Substitutions in a nanobody directed at ribosomal protein uL29

The target was large ribosomal subunit protein uL29 from a Planctomycetota bacterium.

Target sequence: MKIDEIDSKTDSELAYDLGQMRKELFDLRFSAVAGSSSNTAQIKVIRRSIARVHTVLHERRSGIHGKAPKQ

Starting nanobody, numbered sequentially along the chain: QVQLQESGGGLVQAGGSLRLSCAASGQTSSLDTMGWFRQAPGKEREFVALIRLRLGIAYYADSVQGRFTISRDNAETTVYLQMNSLKPEDTAVYYCAAAGKRAYSSESEYDYWGQGTQVTVSS

Folding the sequences together gives this model.
């Protein structure tokens, strides 16, 4: 998920998206063949997206970098 | 129900590019996943790419990885397939598909299908 997409979403939408991304990771881990490069790469992408969403939500909650909760 | 309409197919020289579009209409709020499949003459239909409409997470067949990019519009009702570095082996009818669940590469997971658009790559 790109930062522009994350910035455009409300806190509630991002919380929902976190849940969906975690389901995606679960599916990939259980369906992945050991050593599959396409699944491994996508797992990394999803993990990075989760981290970005957490960072934005933390900034909004804490007021860092001029951020605020978004409804 | 959902209706899918493909566009953007045509004839292009090897090494060239094309962009396919698929517009969804009807009960589109129920969709989770949209994707592209293709069928060359005499072959079975094969997976090309898919995207999660809400999350924008994309998956690709190995044969197109790095050459094709799937994306969707902000309304999450239209998907695009940017096809670069086209090869004669990419010649096929390209079908748009959609599902109300987190579908992957099996065509049986997709409930809605477009009529297809022809892509021909000449050498």
């Amino acid at each position: 998920m790109k930062i522009d997409e994350i910035d455009s979403k409300t806190d509630s939408e991002l919380a929902y998206d976190l849940g969906q991304m975690r389901k995606e990771l679960f599916d990939l881990r259980f369906s992945a063949v050991a050593g599959s490069s396409s699944n491994t790469a996508q797992i990394k992408v999803i993990r990075r997206s989760i981290a970005r969403v957490h960072t934005v939500l933390h900034e909004r909650r804490s007021g860092i970098h001029g951020k605020a909760p978004k409804q | 129900q959902v209706q899918l309409q493909e566009s953007g197919g045509g004839l292009v020289q090897a090494g060239g590019s094309l962009r396919l579009s698929c517009a969804a209409s009807g009960q589109t709020s129920s969709l989770d996943t949209m994707g592209w499949f293709r069928q060359a003459p005499g072959k079975e239909r094969e997976f090309v790419a898919l995207i999660r409409l809400r999350l924008g997470i994309a998956y690709y067949a190995d044969s197109v990885q790095g050459r094709f990019t799937i994306s969707r519009d902000n309304a999450e009702t239209t998907v695009y397939l940017q096809m670069n570095s086209l090869k004669p082996e990419d010649t096929a009818v390209y079908y748009c598909a959609a599902a109300g669940k987190r579908a992957y590469s099996s065509e049986s997971e997709y409930d809605y299908w477009g009529q297809g658009t022809q892509v021909t790559v000449s050498s």

All structures and binding outcomes described here were predicted by computation, and none was measured.

The first variant carried Y104R in the nanobody's CDR3, where tyrosine had hydrogen bonded to target E24. It outperformed the starting design in silico and became the best design so far. R104 hydrogen bonded to target S31, and binder D62 and Q65 gained contacts with target S37 and S38, although binder R72 lost its salt bridge to target E5. The long, flexible arginine may have let the nanobody settle more favorably.

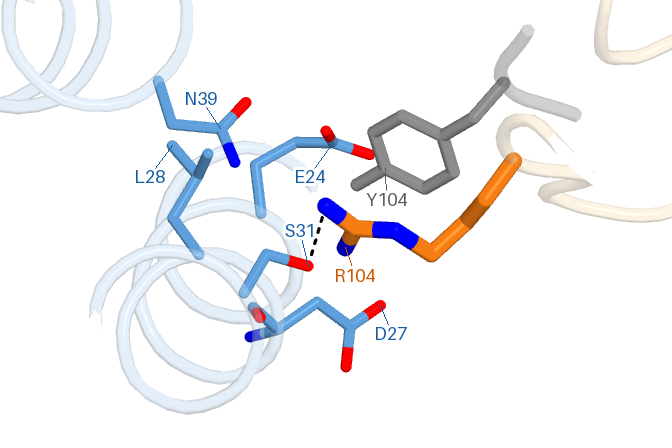
Y104R near target E24, D27 and S31, with the old side chain in gray, the new one in orange and target residues in blue. Here and below, any dashes link polar atoms that lie close in one sampled model; some don't hold up in repeat predictions, and the text doesn't count them.

The next variant combined D32T in CDR1 with R52V in CDR2. D32 had only grazed target Q20, whereas R52 had lain against target E24 and formed a salt bridge with it. The pair was predicted to weaken binding greatly. T32 made no stable contact and V52 scarcely reached E24. Loss of the charge pair was a plausible cause, though the two substitutions were not separated.

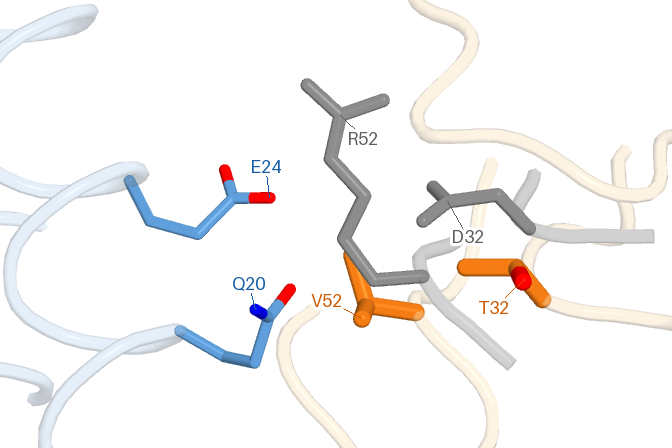
R52V and D32T with target Q20 and E24.

D32S alone replaced the aspartate that brushed target Q20. Predicted binding was essentially unchanged, and D32 was kept. Serine found no lasting partner, which suggested that the aspartate contributed little and that R52V had been the costlier half of the preceding pair.

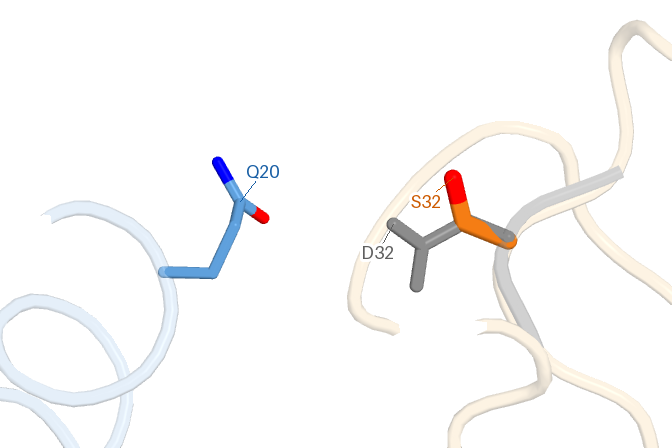
D32S beside target Q20.

Y59W enlarged a CDR2 tyrosine that hydrogen bonded to target E24 and rested on target L28 and Q42. This variant underperformed the best design so far in silico. Tryptophan kept only the L28 contact, and binder Y60 and D62 lost hydrogen bonds to target S38 and S37. The larger ring probably fitted poorly and disturbed its neighbors.

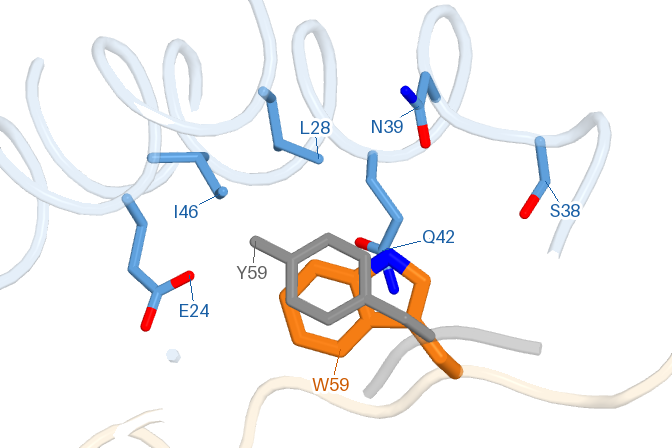
Y59W among target E24, L28, S38 and Q42.

R102H altered a CDR3 arginine that formed salt bridges with target E24 and D27, lay along target K23 and hydrogen bonded to its backbone. The substitution was predicted to weaken binding. Histidine offered just a hydrogen bond to E24, apparently too little to replace what the arginine had supplied.

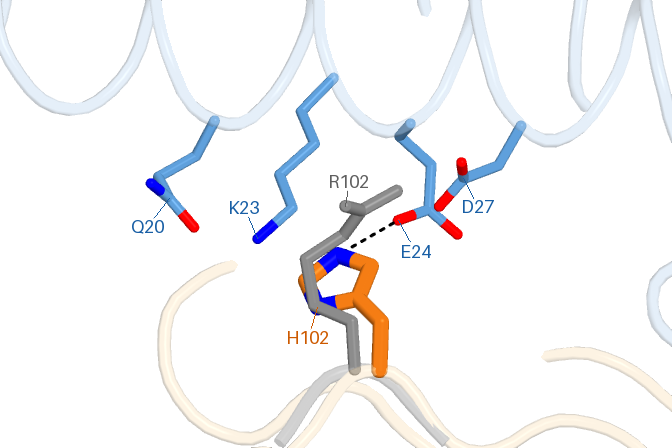
R102H with target K23, E24 and D27.

Y59N put a small polar residue in place of the ring that contacted target E24, L28 and Q42. In silico, it underperformed. Asparagine only skimmed target E24, L28 and N39, and the backbone of binder Y60 lost its hydrogen bond to target S38. Taken with Y59W, this suggested that tyrosine was about the size the site accommodated.

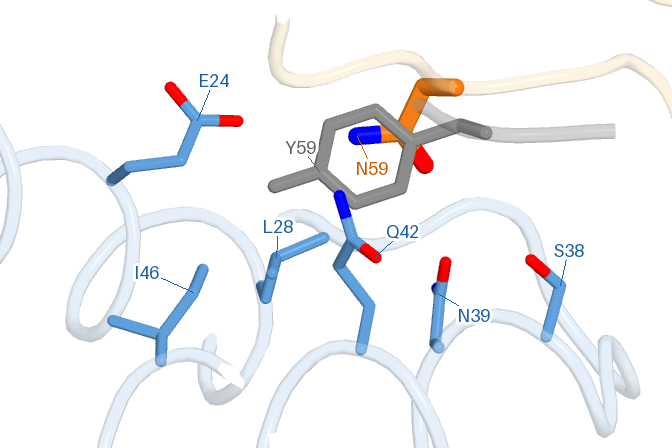
Y59N among target E24, L28, N39 and Q42.

R52I exchanged the arginine paired with target E24 for a branched hydrocarbon. Weaker binding was predicted. Isoleucine still touched E24 but could not form a salt bridge, and the nanobody shifted, with binder R104 pairing with E24 and hydrogen bonds to target S37 and S38 disappearing. Nonpolar contact alone seemed insufficient at position 52.

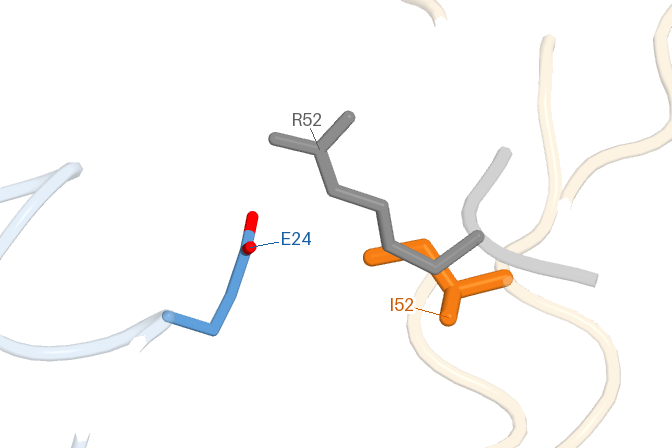
R52I beside target E24.

R102E reversed the charge of the residue that lay along target K23 and paired with target E24 and D27. The variant underperformed in silico. Glutamate formed a salt bridge with K23 but also sat close to both acidic residues, whose repulsion probably outweighed that gain.

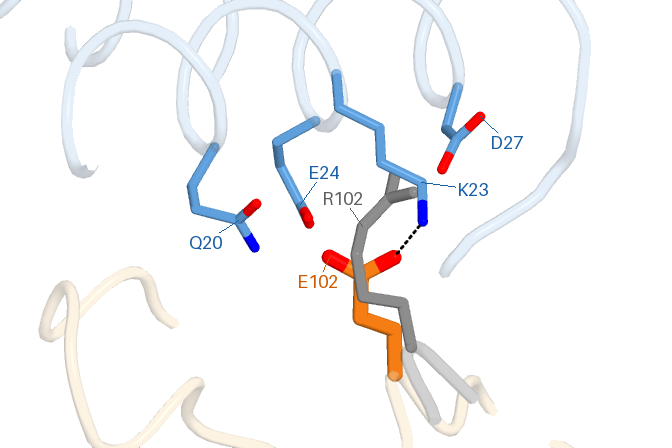
R102E with target K23, E24 and D27.

In CDR2, I57T replaced an isoleucine nestled against target Q42 and I46. It was predicted to weaken binding. Threonine lay against target E24 instead, while binder Y59 lost contact with Q42 and hydrogen bonds to target S37 and S38 were lost. The smaller, more polar side chain was probably less suited to packing on this helical surface.

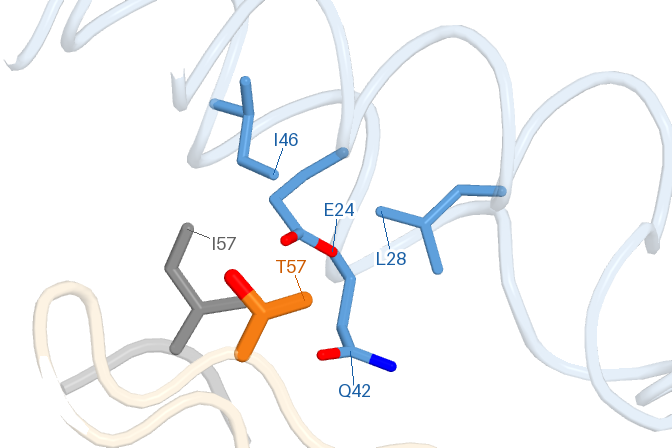
I57T among target E24, L28, Q42 and I46.

L55Y and R104H were made together. L55 in CDR2 had contacted target D17, Q20 and M21, and R104 had hydrogen bonded to target S31. The combination underperformed in silico. Y55 kept the leucine's partners and added a hydrogen bond to D17, while H104 hydrogen bonded to target D27. The nanobody moved, however, and gave up hydrogen bonds to target S37 and S38. That rearrangement may have been the cost, but it could not be assigned to either substitution.

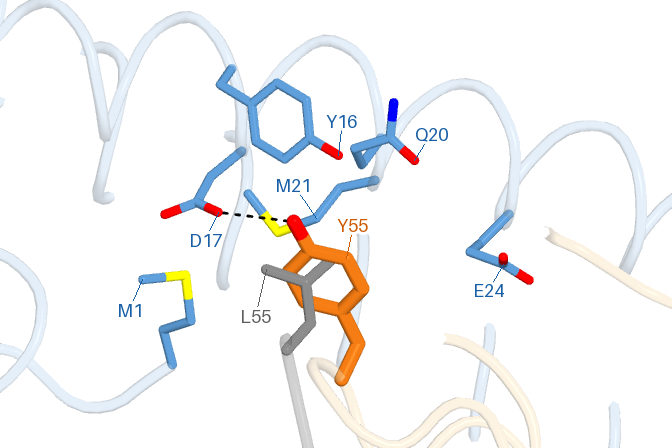
L55Y with target D17, Q20 and M21.

Another variant joined R52G with I57Y, changing both the arginine paired with target E24 and the isoleucine against target Q42 and I46. It underperformed by a wide margin in silico. The nanobody could not be placed reliably on the target, so there were no contacts to explain the result.

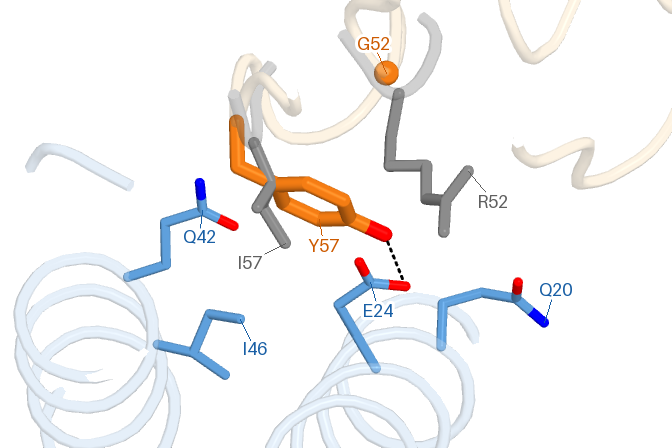
I57Y and R52G with target E24, Q42 and I46.

R102Y introduced an aromatic ring where arginine had engaged target K23, E24 and D27. The prediction was for weaker binding. Tyrosine touched the same residues and hydrogen bonded to both acids, but the salt bridges were gone, as were CDR2-side contacts with target S37, S38 and Q42. The bulky ring may have been accommodated at the expense of the wider interface.

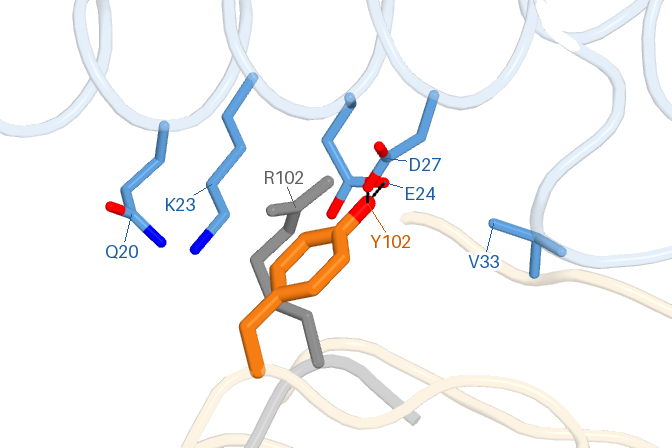
R102Y with target K23, E24 and D27.

D32Y and L55F placed aromatic rings at two sites, replacing the aspartate that grazed target Q20 and the leucine against target D17, Q20 and M21. Together they were predicted to strengthen binding, and both joined Y104R in the best design so far. Y32 hydrogen bonded to target Q20 and E24, and F55 added target M1 to the leucine's partners. Binder R52 gained a salt bridge to target D27, binder I57 moved from target Q42 and I46 to L28, and binder Y59 lost its hydrogen bond to E24. Longer reach at position 32 and a broader nonpolar surface at 55 could each have helped.

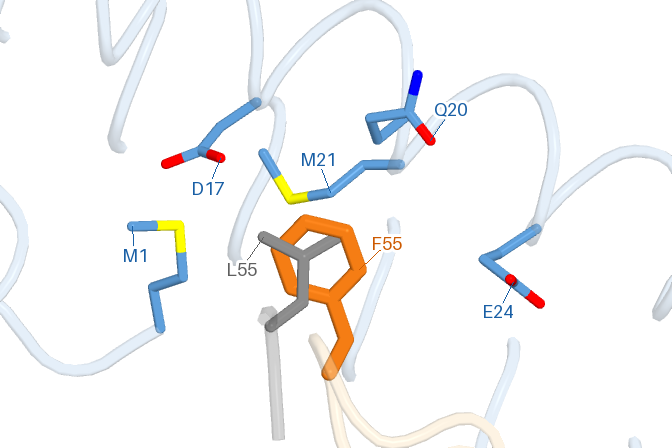
L55F with target M1, D17, Q20 and M21.

Two conservative substitutions, L50V and R52K, followed. L50 had touched target V33, and R52 now formed salt bridges with target E24 and D27. Binding was predicted to weaken sharply, and no dependable arrangement of the complex emerged. Lysine may not reproduce the geometry of arginine's broad charged group, but the shortening of L50 could also have been responsible.

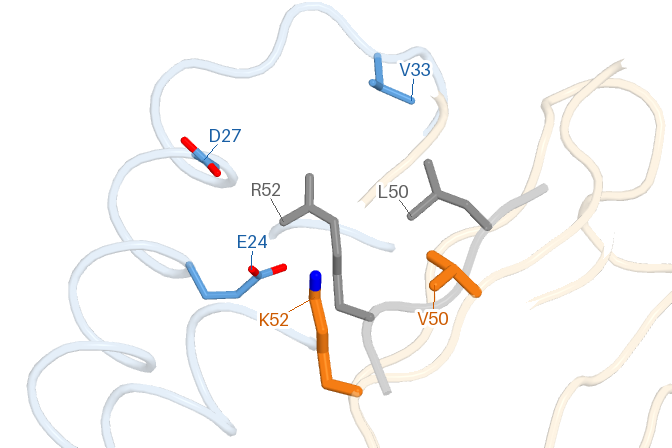
R52K and L50V with target E24, D27 and V33.

F55L was paired with A58T. F55 had contacted target M1, D17, Q20 and M21, while the backbone of A58 hydrogen bonded to target Q42. This variant greatly underperformed in silico. T58 preserved the backbone bond, but leucine reached only D17 and Q20, and binder R52 lost its salt bridge to target D27. Reduced packing against the methionines was a likely contributor, although an effect of threonine could not be excluded.

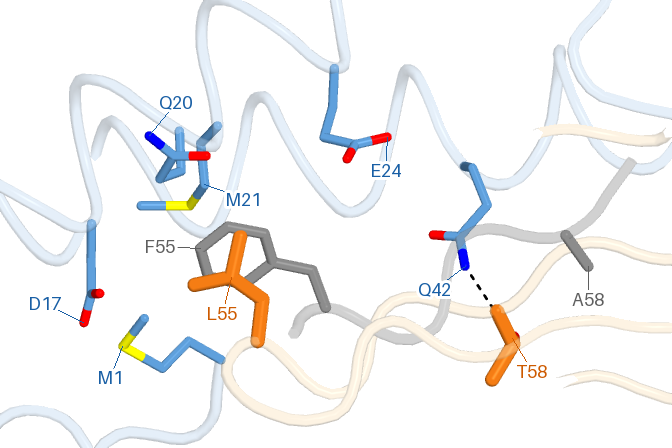
F55L and A58T with target M1, D17, Q20, M21 and Q42.

R102T placed a short hydroxyl-bearing residue where arginine contacted target K23 and paired with target E24 and D27. It outperformed the best design so far in silico and was carried forward. The nanobody shifted, and T102 hydrogen bonded through its backbone to target Q20 and K23, and through its side chain to Q20, while resting against K23 and E24. Binder Y32 now lay on target Y16 and Q20 and hydrogen bonded to target D17, and binder R52 kept its salt bridge to D27 but lost that to E24. Threonine may have allowed a closer fit than histidine, glutamate or tyrosine, although those were tried before Y32 and F55 were present.

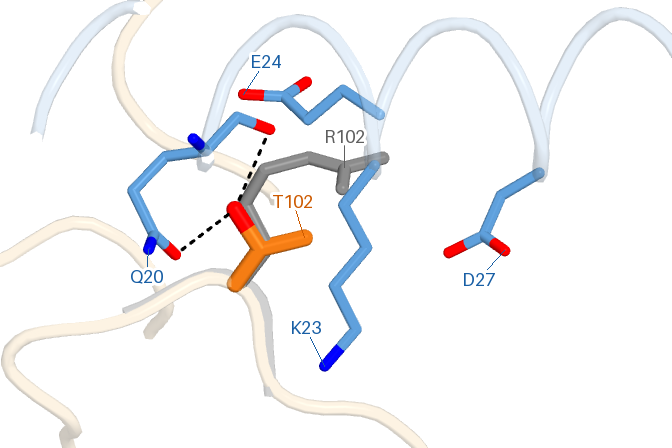
R102T near target Q20, K23, E24 and D27, with the earlier binder superimposed on the new pose.

Y32D and T102R restored two starting residues, removing the tyrosine against target Y16, D17 and Q20 and the threonine against target Q20, K23 and E24. Much weaker binding was predicted, and neither was kept. The nanobody moved again, and R102 regained its salt bridges, but D32 had no stable partner and binder R54 lost its contacts with target M1, E5 and M21. The recovered charge pairs apparently could not make up for the fit available with Y32 and T102 together.

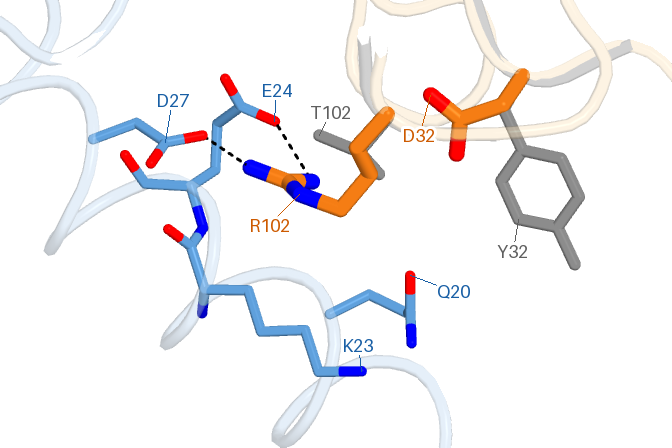
T102R and Y32D near target Q20, K23, E24 and D27, with the earlier binder superimposed on the new pose.

The best design overall therefore carried D32Y, L55F, R102T and Y104R. It far outperformed the starting nanobody in silico, and its interface was predicted with confidence.

Final sequence: QVQLQESGGGLVQAGGSLRLSCAASGQTSSLYTMGWFRQAPGKEREFVALIRLRFGIAYYADSVQGRFTISRDNAETTVYLQMNSLKPEDTAVYYCAAAGKTARSSESEYDYWGQGTQVTVSS

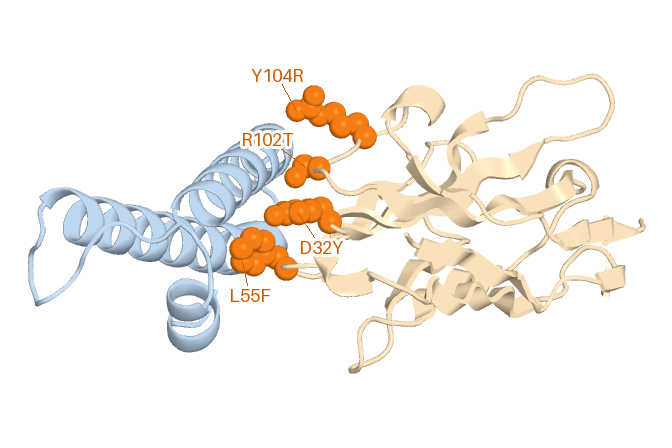
The whole final complex, with the target in pale blue, the binder in pale orange and side chains that differ from the start as orange spheres.

Against this target, the predictions favored a binder that combined aromatic packing with well-placed polar groups. In the final model, phenylalanine at binder position 55 lay against target M21, E24, V45, I46 and S49, and isoleucine at 57 covered target L28 and Q42. Tyrosine at 32, introduced together with F55, supplied both a ring and a hydrogen bond to target Y16, D17 and Q20. At 102, a small threonine that hydrogen bonded to the target helix was preferred even over a salt-bridging arginine, and the backbone of nearby binder G100 bonded to target Y16. Arginines at 52 and 104 paired with target D27, and the untested arginine at 54 paired with target E5.

The predictions disfavored every variant that replaced binder R52, as well as threonine at 57, tryptophan or asparagine in place of Y59, and histidine, tyrosine or a negative charge at 102. They also cautioned against judging a side chain by its own contacts alone, since a new local hydrogen bond could accompany losses elsewhere on the interface.